# Walking a Minibinder Across Its Target, One Edit at a Time

The target is a pyridoxamine 5'-phosphate oxidase N-terminal domain-containing protein from a Chloroflexota bacterium; the sequence shown may be one domain of it.

Target sequence: MAANGILLLGTIRADGWPRISPCETYVVDGELLLGMMWQSKKALDLLRDPRITIATVQVDREPKVGDLKLYGSVADVPEPDRRQAYSDVLNAAISWRPKEPYHLFSVDVERAGFISFGDDKKLLRWSVERGVEVLRHPDAAGEG

Starting binder, a 72-residue minibinder: MKKEKRDKYIKKIKAIGKAMVGDDIDEEDFEDIMKEGEKEVEKRGINSFEDAMDLLSEMLQKKIEELRKKSN

Folding the sequences together gives this model.
């Protein structure tokens, strides 16, 4: 999954406005995990309302790989062995381990969207109910 | 930590730190913390990336807690 590393999170502030913030994200033993500093604003948002959107960072006007968006909800990861596994993956990626306390969440993905800009432009949508759906990309016929 | 090795790590440490704090700490405060952290690393003779990151993480965590108290 292209979700390893720093992605953007959408969380819900107490006043209902969206918050967009970066977060180290990793797939650990088949789980999408988010580690956050203790009492950080994004963590407090998620403790209050677990709904989350996760998106790749797009820095080019027309990216060649594509964009991924995930929608779902988070759950707390309190178990020491799951937290150790996250710590090991993070350390392998960035040569550092967080010290307790910190928040660790797993993501239950409910929907996902992917748009590819490569040679075969595609729009993909996934949901629990419908599985993968391949949709025609608006730019597939050369229309910008 | 040797100057060359420290300089090699600073860019990586800064990128990781920015992702850790998100919008909890504004850019001016973050840069002040980075400057203070660099001085403290040199003063203590910290010579590993992991120890430097531990120090930064501690400093950032303290700032988050400080800002939380002000908003309450």
């Amino acid at each position: 999954m292209a979700a390893n590393g720093i992605l953007l999170l959408g969380t819900i502030r107490a006043d209902g406005w969206p918050r967009i913030s970066p977060c180290e994200t990793y797939v650990v033993d088949g789980e999408l995990l988010l580690g956050m500093m203790w009492q950080s604003k994004k963590a407090l948002d998620l403790l209050r309302d677990p709904r989350i959107t996760i998106a790749t960072v797009q820095v080019d006007r027309e990216p060649k790989v594509g964009d991924l968006k995930l929608y779902g909800s988070v759950a707390d990861v309190p178990e020491p062995d799951r937290r150790q596994a996250y710590s090991d993956v993070l350390n392998a990626a960035i040569s550092w381990r967080p010290k307790e306390p910190y928040h660790l969440f797993s993501v239950d993905v409910e929907r996902a969207g992917f748009i590819s800009f490569g040679d075969d432009k595609k729009l993909l949508r996934w949901s629990v109910e419908r599985g993968v759906e391949v949709l025609r990309h608006p730019d597939a016929a050369g229309e910008g | 930590m040797k100057k060359e090795k420290r300089d090699k790590y600073i860019k990586k440490i800064k990128a990781i730190g920015k992702a850790m704090v998100g919008d909890d700490i504004d850019e001016e405060d973050f840069e002040d913390i980075m400057k203070e952290g660099e001085k403290e690393v040199e003063k203590r003779g910290i010579n590993s990336f992991e120890d430097a990151m531990d120090l930064l993480s501690e400093m950032l965590q303290k700032k988050i807690e400080e800002l939380r108290k002000k908003s309450n």

Every structure and every binding outcome below is a prediction computed from modelled complexes of the two proteins, not a measurement.

## 1. Asp54→Tyr and Ile64→Met

The starting design was the first baseline. Its Asp54, on helix 3, hydrogen-bonded to the target's Trp96 and formed a salt bridge with the target's Lys99. Ile64, further along the same helix, packed against the target's Met37.

With Asp54→Tyr and Ile64→Met, the binder was expected to bind far less tightly, so the baseline stayed as it was. The model gave no reliable placement for either new side chain. Tyrosine carries no negative charge to pair with Lys99, which may have contributed, but the two edits were not separated.

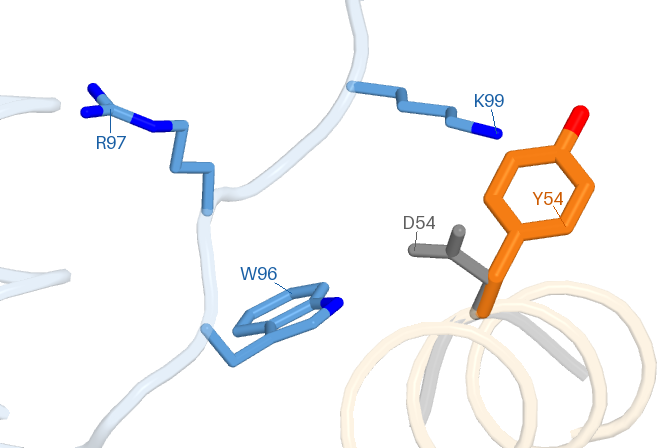
Asp54→Tyr laid onto the baseline's pose, with the old side chain in gray, the new one in orange and the target's Trp96, Arg97 and Lys99 in blue. Throughout, dashed lines are the polar contacts of just the one model drawn; the text follows the consensus of the predictions, so the two can differ.

## 2. Phe49→Glu, Leu60→Tyr and Ile64→Phe

All three positions lie on helix 3. In the baseline, Phe49 rested against the target's Ser95, while Leu60 and Ile64 both packed on its Met37.

Seemingly, this variant's predicted affinity for the target was much lower than the baseline's, and none of the edits was kept. The new contacts could not be modelled with confidence. Glutamate put a charge where a greasy aromatic ring had been, a plausible cost, though the two bulkier aromatic edits may have mattered as much.

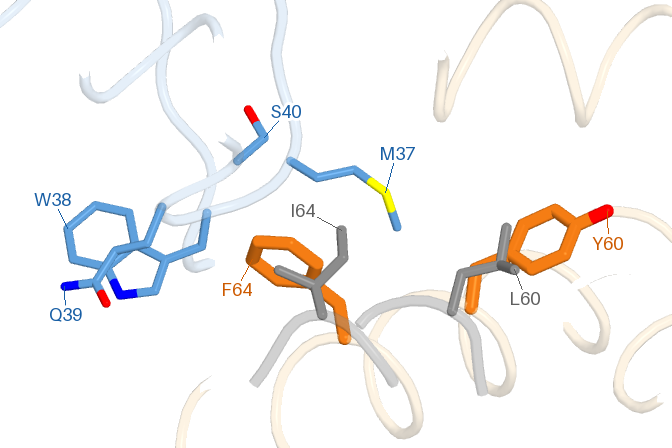
Leu60→Tyr and Ile64→Phe near the target's Met37, Trp38, Gln39 and Ser40.

## 3. Met20→Gly, Asp24→Glu and Met53→Leu

Met20, on helix 1, packed on the target's Met37 and Trp96, and its backbone hydrogen-bonded to Lys42. Asp24, in the loop that follows, packed on the target's Ser40 and Lys41 and used its side chain to hydrogen-bond to the backbone of Lys41. Met53, on helix 3, packed on Trp96.

For binding to the target, this trio was predicted to be strongly harmful, and the baseline stood. No dependable arrangement emerged for the new residues. Glycine has no side chain with which to replace methionine's packing, a likely loss, but the shares of the three edits cannot be told apart.

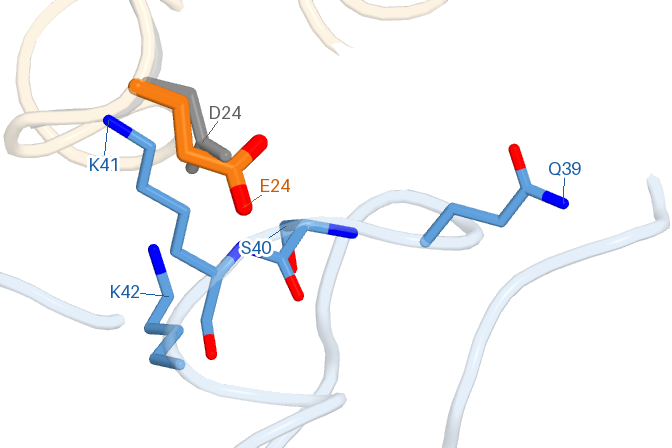
Asp24→Glu laid onto the baseline's pose, beside the target's Gln39, Ser40, Lys41 and Lys42.

## 4. Ala19→Val

Ala19 sits on helix 1, where its small side chain packed against the target's Ile6 and Pro22.

The Ala19→Val variant was predicted to be a much weaker binder than the baseline, and alanine was retained. Where valine would settle remained uncertain in the model. Valine is bulkier and branches right next to the backbone, so it may have fitted poorly in this spot; the contacts themselves do not settle the matter.

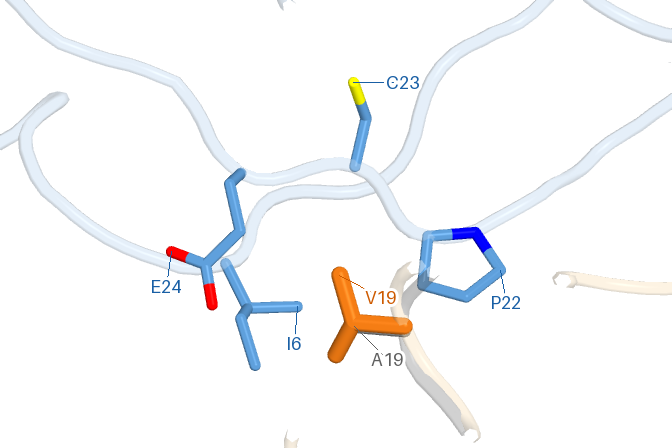
Ala19→Val laid onto the baseline's pose, near the target's Ile6, Pro22, Cys23 and Glu24.

## 5. Asp24→Gly

This edit returned to the loop after helix 1, this time alone. Asp24 still packed on the target's Ser40 and Lys41, with its side chain hydrogen-bonded to the backbone of Lys41.

For binding to the target, Asp24→Gly is predicted to be severely detrimental, and the baseline kept its aspartate. The modelled interface was too uncertain to read contacts from. Still, glycine has no side chain, so it cannot make the hydrogen bond that aspartate made, and that is the likeliest reason.

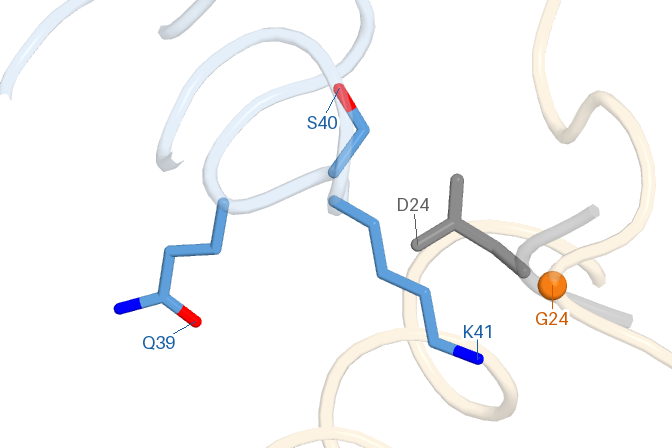
Asp24→Gly laid onto the baseline's pose, beside the target's Gln39, Ser40 and Lys41.

## 6. Ala15→Ile, Phe49→Leu and Arg68→Trp

Ala15, on helix 1, only grazed the target's Ile6. Phe49 packed on Ser95, and Arg68, near the far end of helix 3, hydrogen-bonded through its side chain to the backbone of the target's Gln39.

Let's talk about this combination: it was predicted to hurt binding, though less drastically than the variants before it, and it was not adopted. Ile15 made no steady contact, and Leu49 came only marginally near Ile94. Trp68 packed on the target's Gln39 and Leu44, but elsewhere Lys12 lost its hydrogen bond to the backbone of Ile94 and Asp23 lost its backbone hydrogen bond to Lys41. Perhaps the added packing did not repay the lost polar contacts.

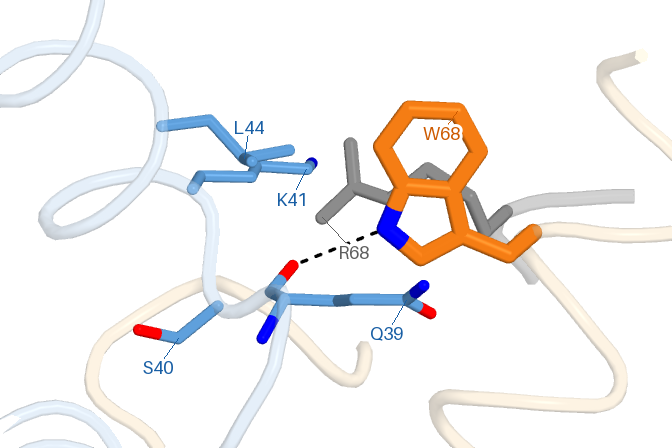
Arg68→Trp near the target's Gln39, Ser40, Lys41 and Leu44.

## 7. Met53→Leu and Gln61→Lys

Both residues are on helix 3. Met53 packed on the target's Trp96; Gln61 packed on Met37 and hydrogen-bonded through its side chain to the backbone of Trp38.

With Met53→Leu and Gln61→Lys, the binder was expected to bind far less tightly, and the baseline did not change. Neither new side chain found a credible position. Lysine replaces a neutral amide with a positive charge, which may suit this spot poorly, but leucine could equally have been at fault.

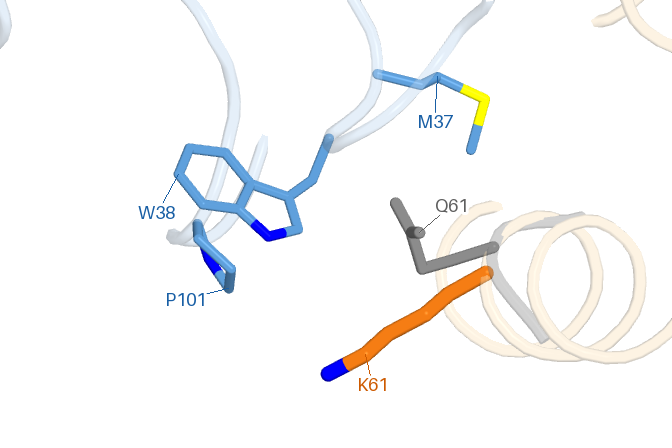
Gln61→Lys laid onto the baseline's pose, near the target's Met37, Trp38 and Pro101.

## 8. Lys12→Ala

Lys12, on helix 1, packed on the target's Ile94, and its side chain hydrogen-bonded to that residue's backbone.

Seemingly, the Lys12→Ala variant's predicted affinity was much lower than the baseline's, so lysine stayed. The model offered no firm view of the altered interface. Alanine is too short and nonpolar to supply the hydrogen bond, and since this was the only edit, that loss is a reasonable explanation.

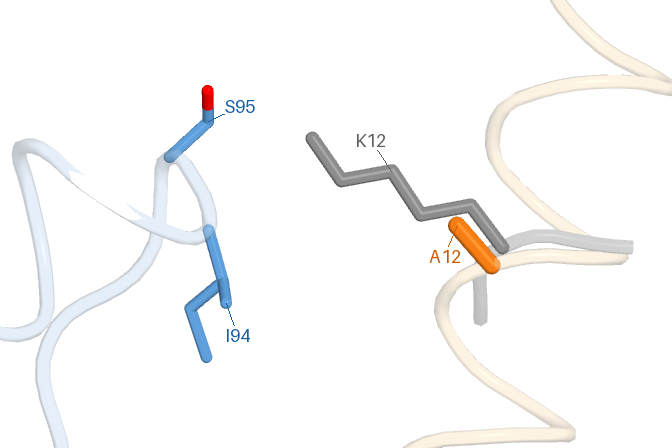
Lys12→Ala laid onto the baseline's pose, beside the target's Ile94 and Ser95.

## 9. Ala19→Phe and Arg68→Lys

Ala19 again began in contact with the target's Ile6 and Pro22, and Arg68 with the backbone of Gln39 through a hydrogen bond.

For binding to the target, this pair was predicted to be harmful, and neither edit was carried forward. The positions of both new residues were left in doubt. Phenylalanine's large ring may have been hard to fit where alanine had been, but the swap at position 68 clouds that reading.

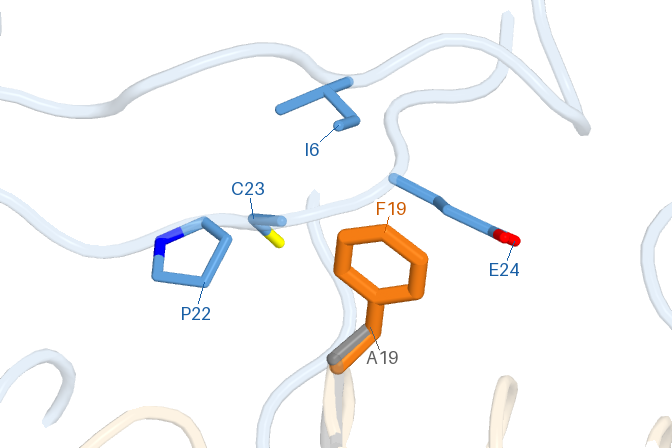
Ala19→Phe near the target's Ile6, Pro22, Cys23 and Glu24.

## 10. Glu50→Asp, Ser57→Tyr and Ile64→Met

These three edits run along helix 3. Glu50 lightly brushed the target's Trp96, Ser57 packed on Trp96, and Ile64 packed on Met37.

This variant was predicted to be a stronger binder than the baseline, and all three edits were carried forward. Tyr57 packed on the target's Met37, Trp96 and Pro98; Met64 touched Ser40 as well as Met37; Asp50 made faint contact with Ser95 and Trp96. Tyrosine's broad aromatic surface probably suited this largely nonpolar patch, although no edit was tested alone.

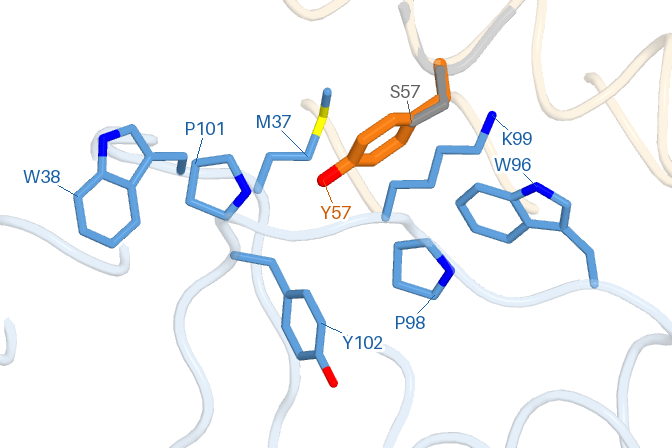
Ser57→Tyr among the target's Met37, Trp38, Trp96, Pro98, Lys99, Pro101 and Tyr102.

## 11. Glu65→Asp

Glu65, also on helix 3, made no steady contact with the target in the new baseline.

For binding to the target, Glu65→Asp is predicted to be beneficial, and it joined the baseline. Asp65 made no steady contact either. The charge is unchanged and the side chain merely shorter, so the interface contacts do not explain the gain.

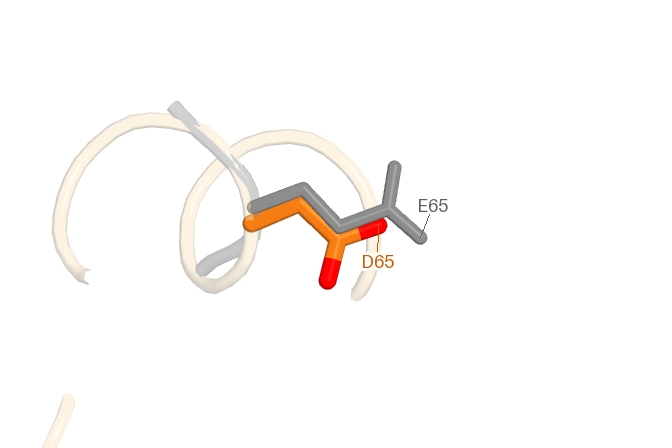
Glu65→Asp on helix 3, with no target residue close enough to be drawn.

## 12. Ala19→Leu and Gly22→Ile

Ala19 packed on the target's Ile6 and Pro22, and its backbone now also hydrogen-bonded to Lys42. Gly22, in the loop after helix 1, hardly met Pro22 and Lys42.

Let's talk about these two edits together: they were predicted to help binding, and both entered the baseline. Leu19 kept its packing on Ile6 and Pro22, Ile22 packed on Pro22, and the binder's Val21 gained contact with Met37. There were costs: the backbone hydrogen bonds from residues 19 and 20 to Lys42, the salt bridge between Asp23 and the target's Arg19, and Tyr57's packing on Pro98. The extra nonpolar surface may have outweighed them.

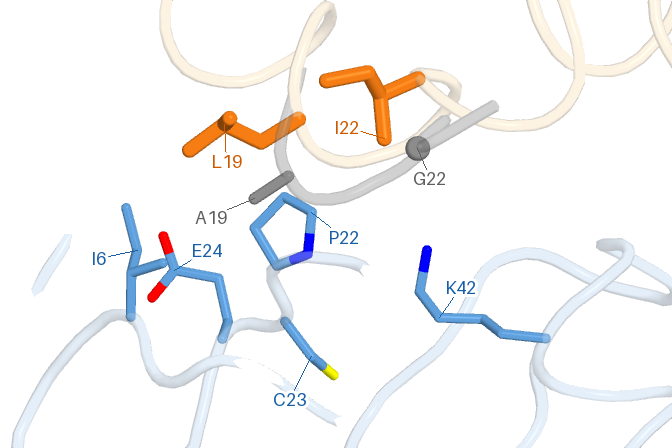
Ala19→Leu and Gly22→Ile near the target's Ile6, Pro22, Cys23, Glu24 and Lys42.

## 13. Met53→Leu

Here the edit at position 53 stood alone. Met53 packed on the target's Trp96.

With Met53→Leu, the binder was expected to bind far less tightly, and methionine was kept. Leu53 still packed on Trp96, yet the binder's modelled pose shifted. Leucine is similarly greasy but differently shaped, which might matter here; the local contact does not account for so large a drop.

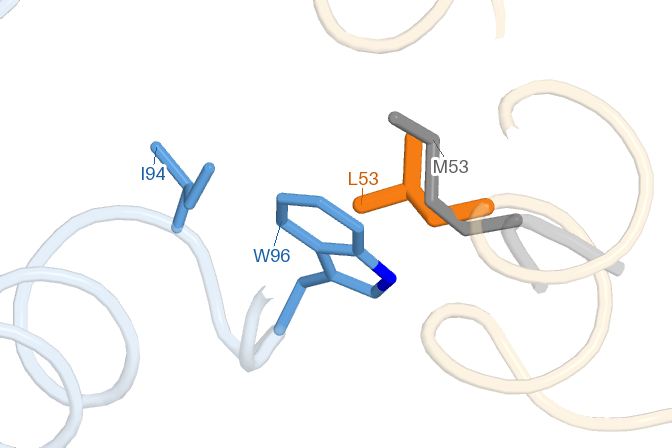
Met53→Leu beside the target's Ile94 and Trp96.

## 14. Asp54→Glu and Met64→Ala

Asp54 held its hydrogen bond to the target's Trp96 and its salt bridge with Lys99. Met64 packed on Met37 and Ser40.

Seemingly, this variant's predicted affinity was much lower than the baseline's, and both edits were dropped. The new contacts could not be resolved. Glutamate keeps the charge but is longer, while alanine gives up most of methionine's packing surface; either change could have contributed.

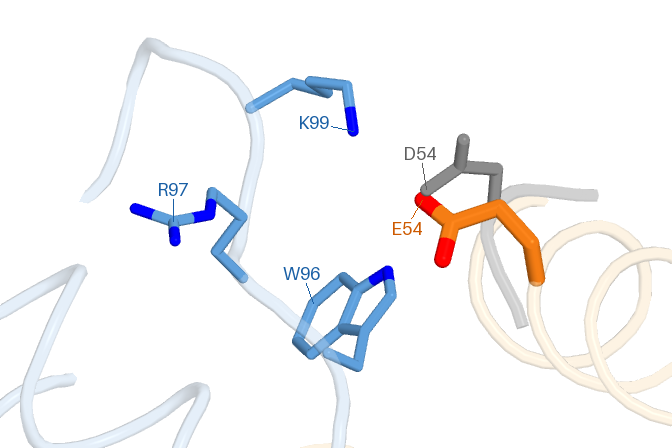
Asp54→Glu laid onto the baseline's pose, near the target's Trp96, Arg97 and Lys99.

## 15. Ile16→Phe, Asp50→Phe and Tyr57→Leu

Ile16, on helix 1, packed on the target's Ile94. On helix 3, Asp50 skimmed Ser95, Trp96 and Arg97, while Tyr57 packed on Met37 and Trp96.

For binding to the target, this set was predicted to be strongly harmful, and the baseline held. The model could not place the three replacements convincingly. Leucine lacks the aromatic ring that tyrosine had offered Trp96, one possible cost among several.

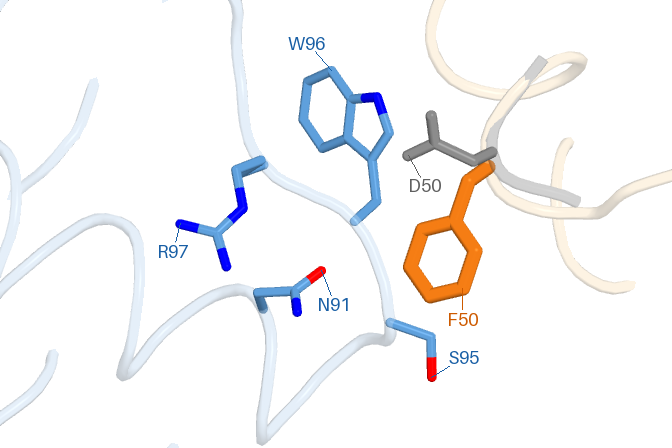
Asp50→Phe laid onto the baseline's pose, near the target's Asn91, Ser95, Trp96 and Arg97.

## 16. Ile22→Leu, Asp23→Glu and Phe49→Tyr

Ile22 packed on the target's Pro22. Its neighbor Asp23 packed on Arg19, hydrogen-bonded to Ser21, and made a backbone hydrogen bond to Lys41. Phe49, on helix 3, packed on Ser95.

This variant was predicted to be a much weaker binder than the baseline, and none of its edits was kept. Leu22 still packed on Pro22, and Tyr49 even added a hydrogen bond to the backbone of Ile94. Glu23, however, kept only its backbone bond to Lys41, and the whole pose shifted. Glutamate's extra length may have disturbed the contacts with Arg19 and Ser21, though the edits came as a group.

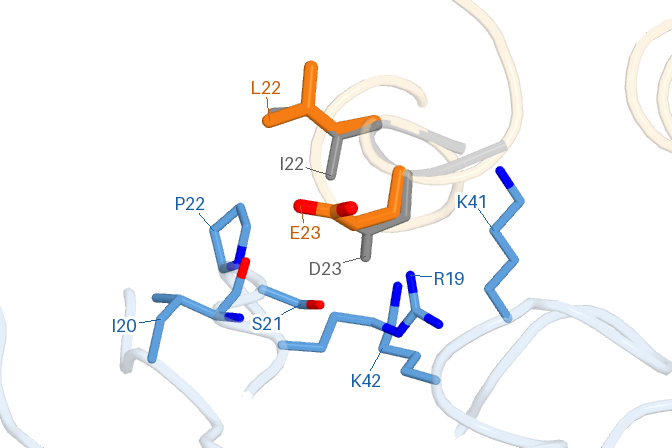
Ile22→Leu and Asp23→Glu near the target's Arg19, Ile20, Ser21, Pro22, Lys41 and Lys42.

## The best design

The overall best was the baseline left by variant 12, carrying Ala19→Leu, Gly22→Ile, Glu50→Asp, Ser57→Tyr, Ile64→Met and Glu65→Asp. It was predicted to bind far better than the starting design.

Final binder sequence: MKKEKRDKYIKKIKAIGKLMVIDDIDEEDFEDIMKEGEKEVEKRGINSFDDAMDLLYEMLQKKMDELRKKSN

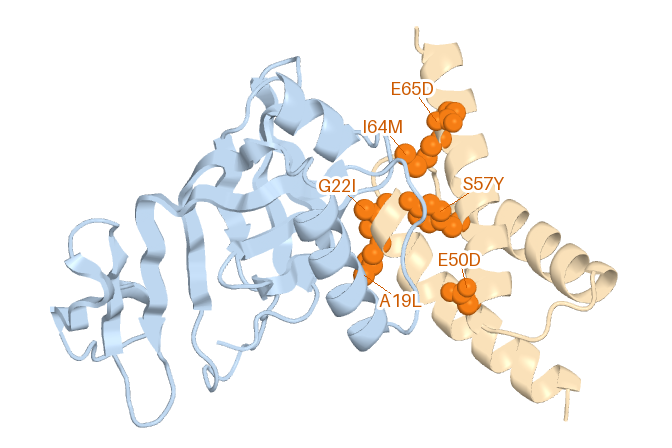
The whole final complex, with the target in pale blue, the binder in pale orange and the side chains that differ from the start shown as orange spheres.

## What this target wants from a binder

The predictions favor a nonpolar core flanked by precise polar contacts. On helix 3, Tyr57 and Met64 cover the target's Met37, with Tyr57 also reaching Trp96. Both arrived in a favorable group, and the variants that later replaced them fared worse, but always alongside other edits. Met53 has firmer support: leucine alone was predicted to be very costly, for reasons the contacts leave open. Phe49 is best left alone, since glutamate, leucine and tyrosine all appeared in losing groups.

Near the target's Ile6 and Pro22, the predictions favor leucine at 19 paired with isoleucine at 22. Size alone is a poor guide here: valine at 19 failed by itself in the starting design, and phenylalanine failed alongside another edit.

Among the polar positions, Asp24 has the clearest case, because removing its side chain alone was predicted to be severely damaging. Asp23 and Asp54 also look worth keeping; even glutamate, with the same charge, came out badly at each, though never tested alone. Lys12 mattered in the starting design, but its contact is absent from the final modelled interface, so its present role is less certain. Gln61 and Arg68 make hydrogen bonds near Trp38 and Gln39, and their replacements appeared only in losing combinations.

What the predictions advise against, then, is trimming these side chains away or assuming that a similar residue will do. Asp65 adds a last caution: an edit can be predicted to help without touching the target at all.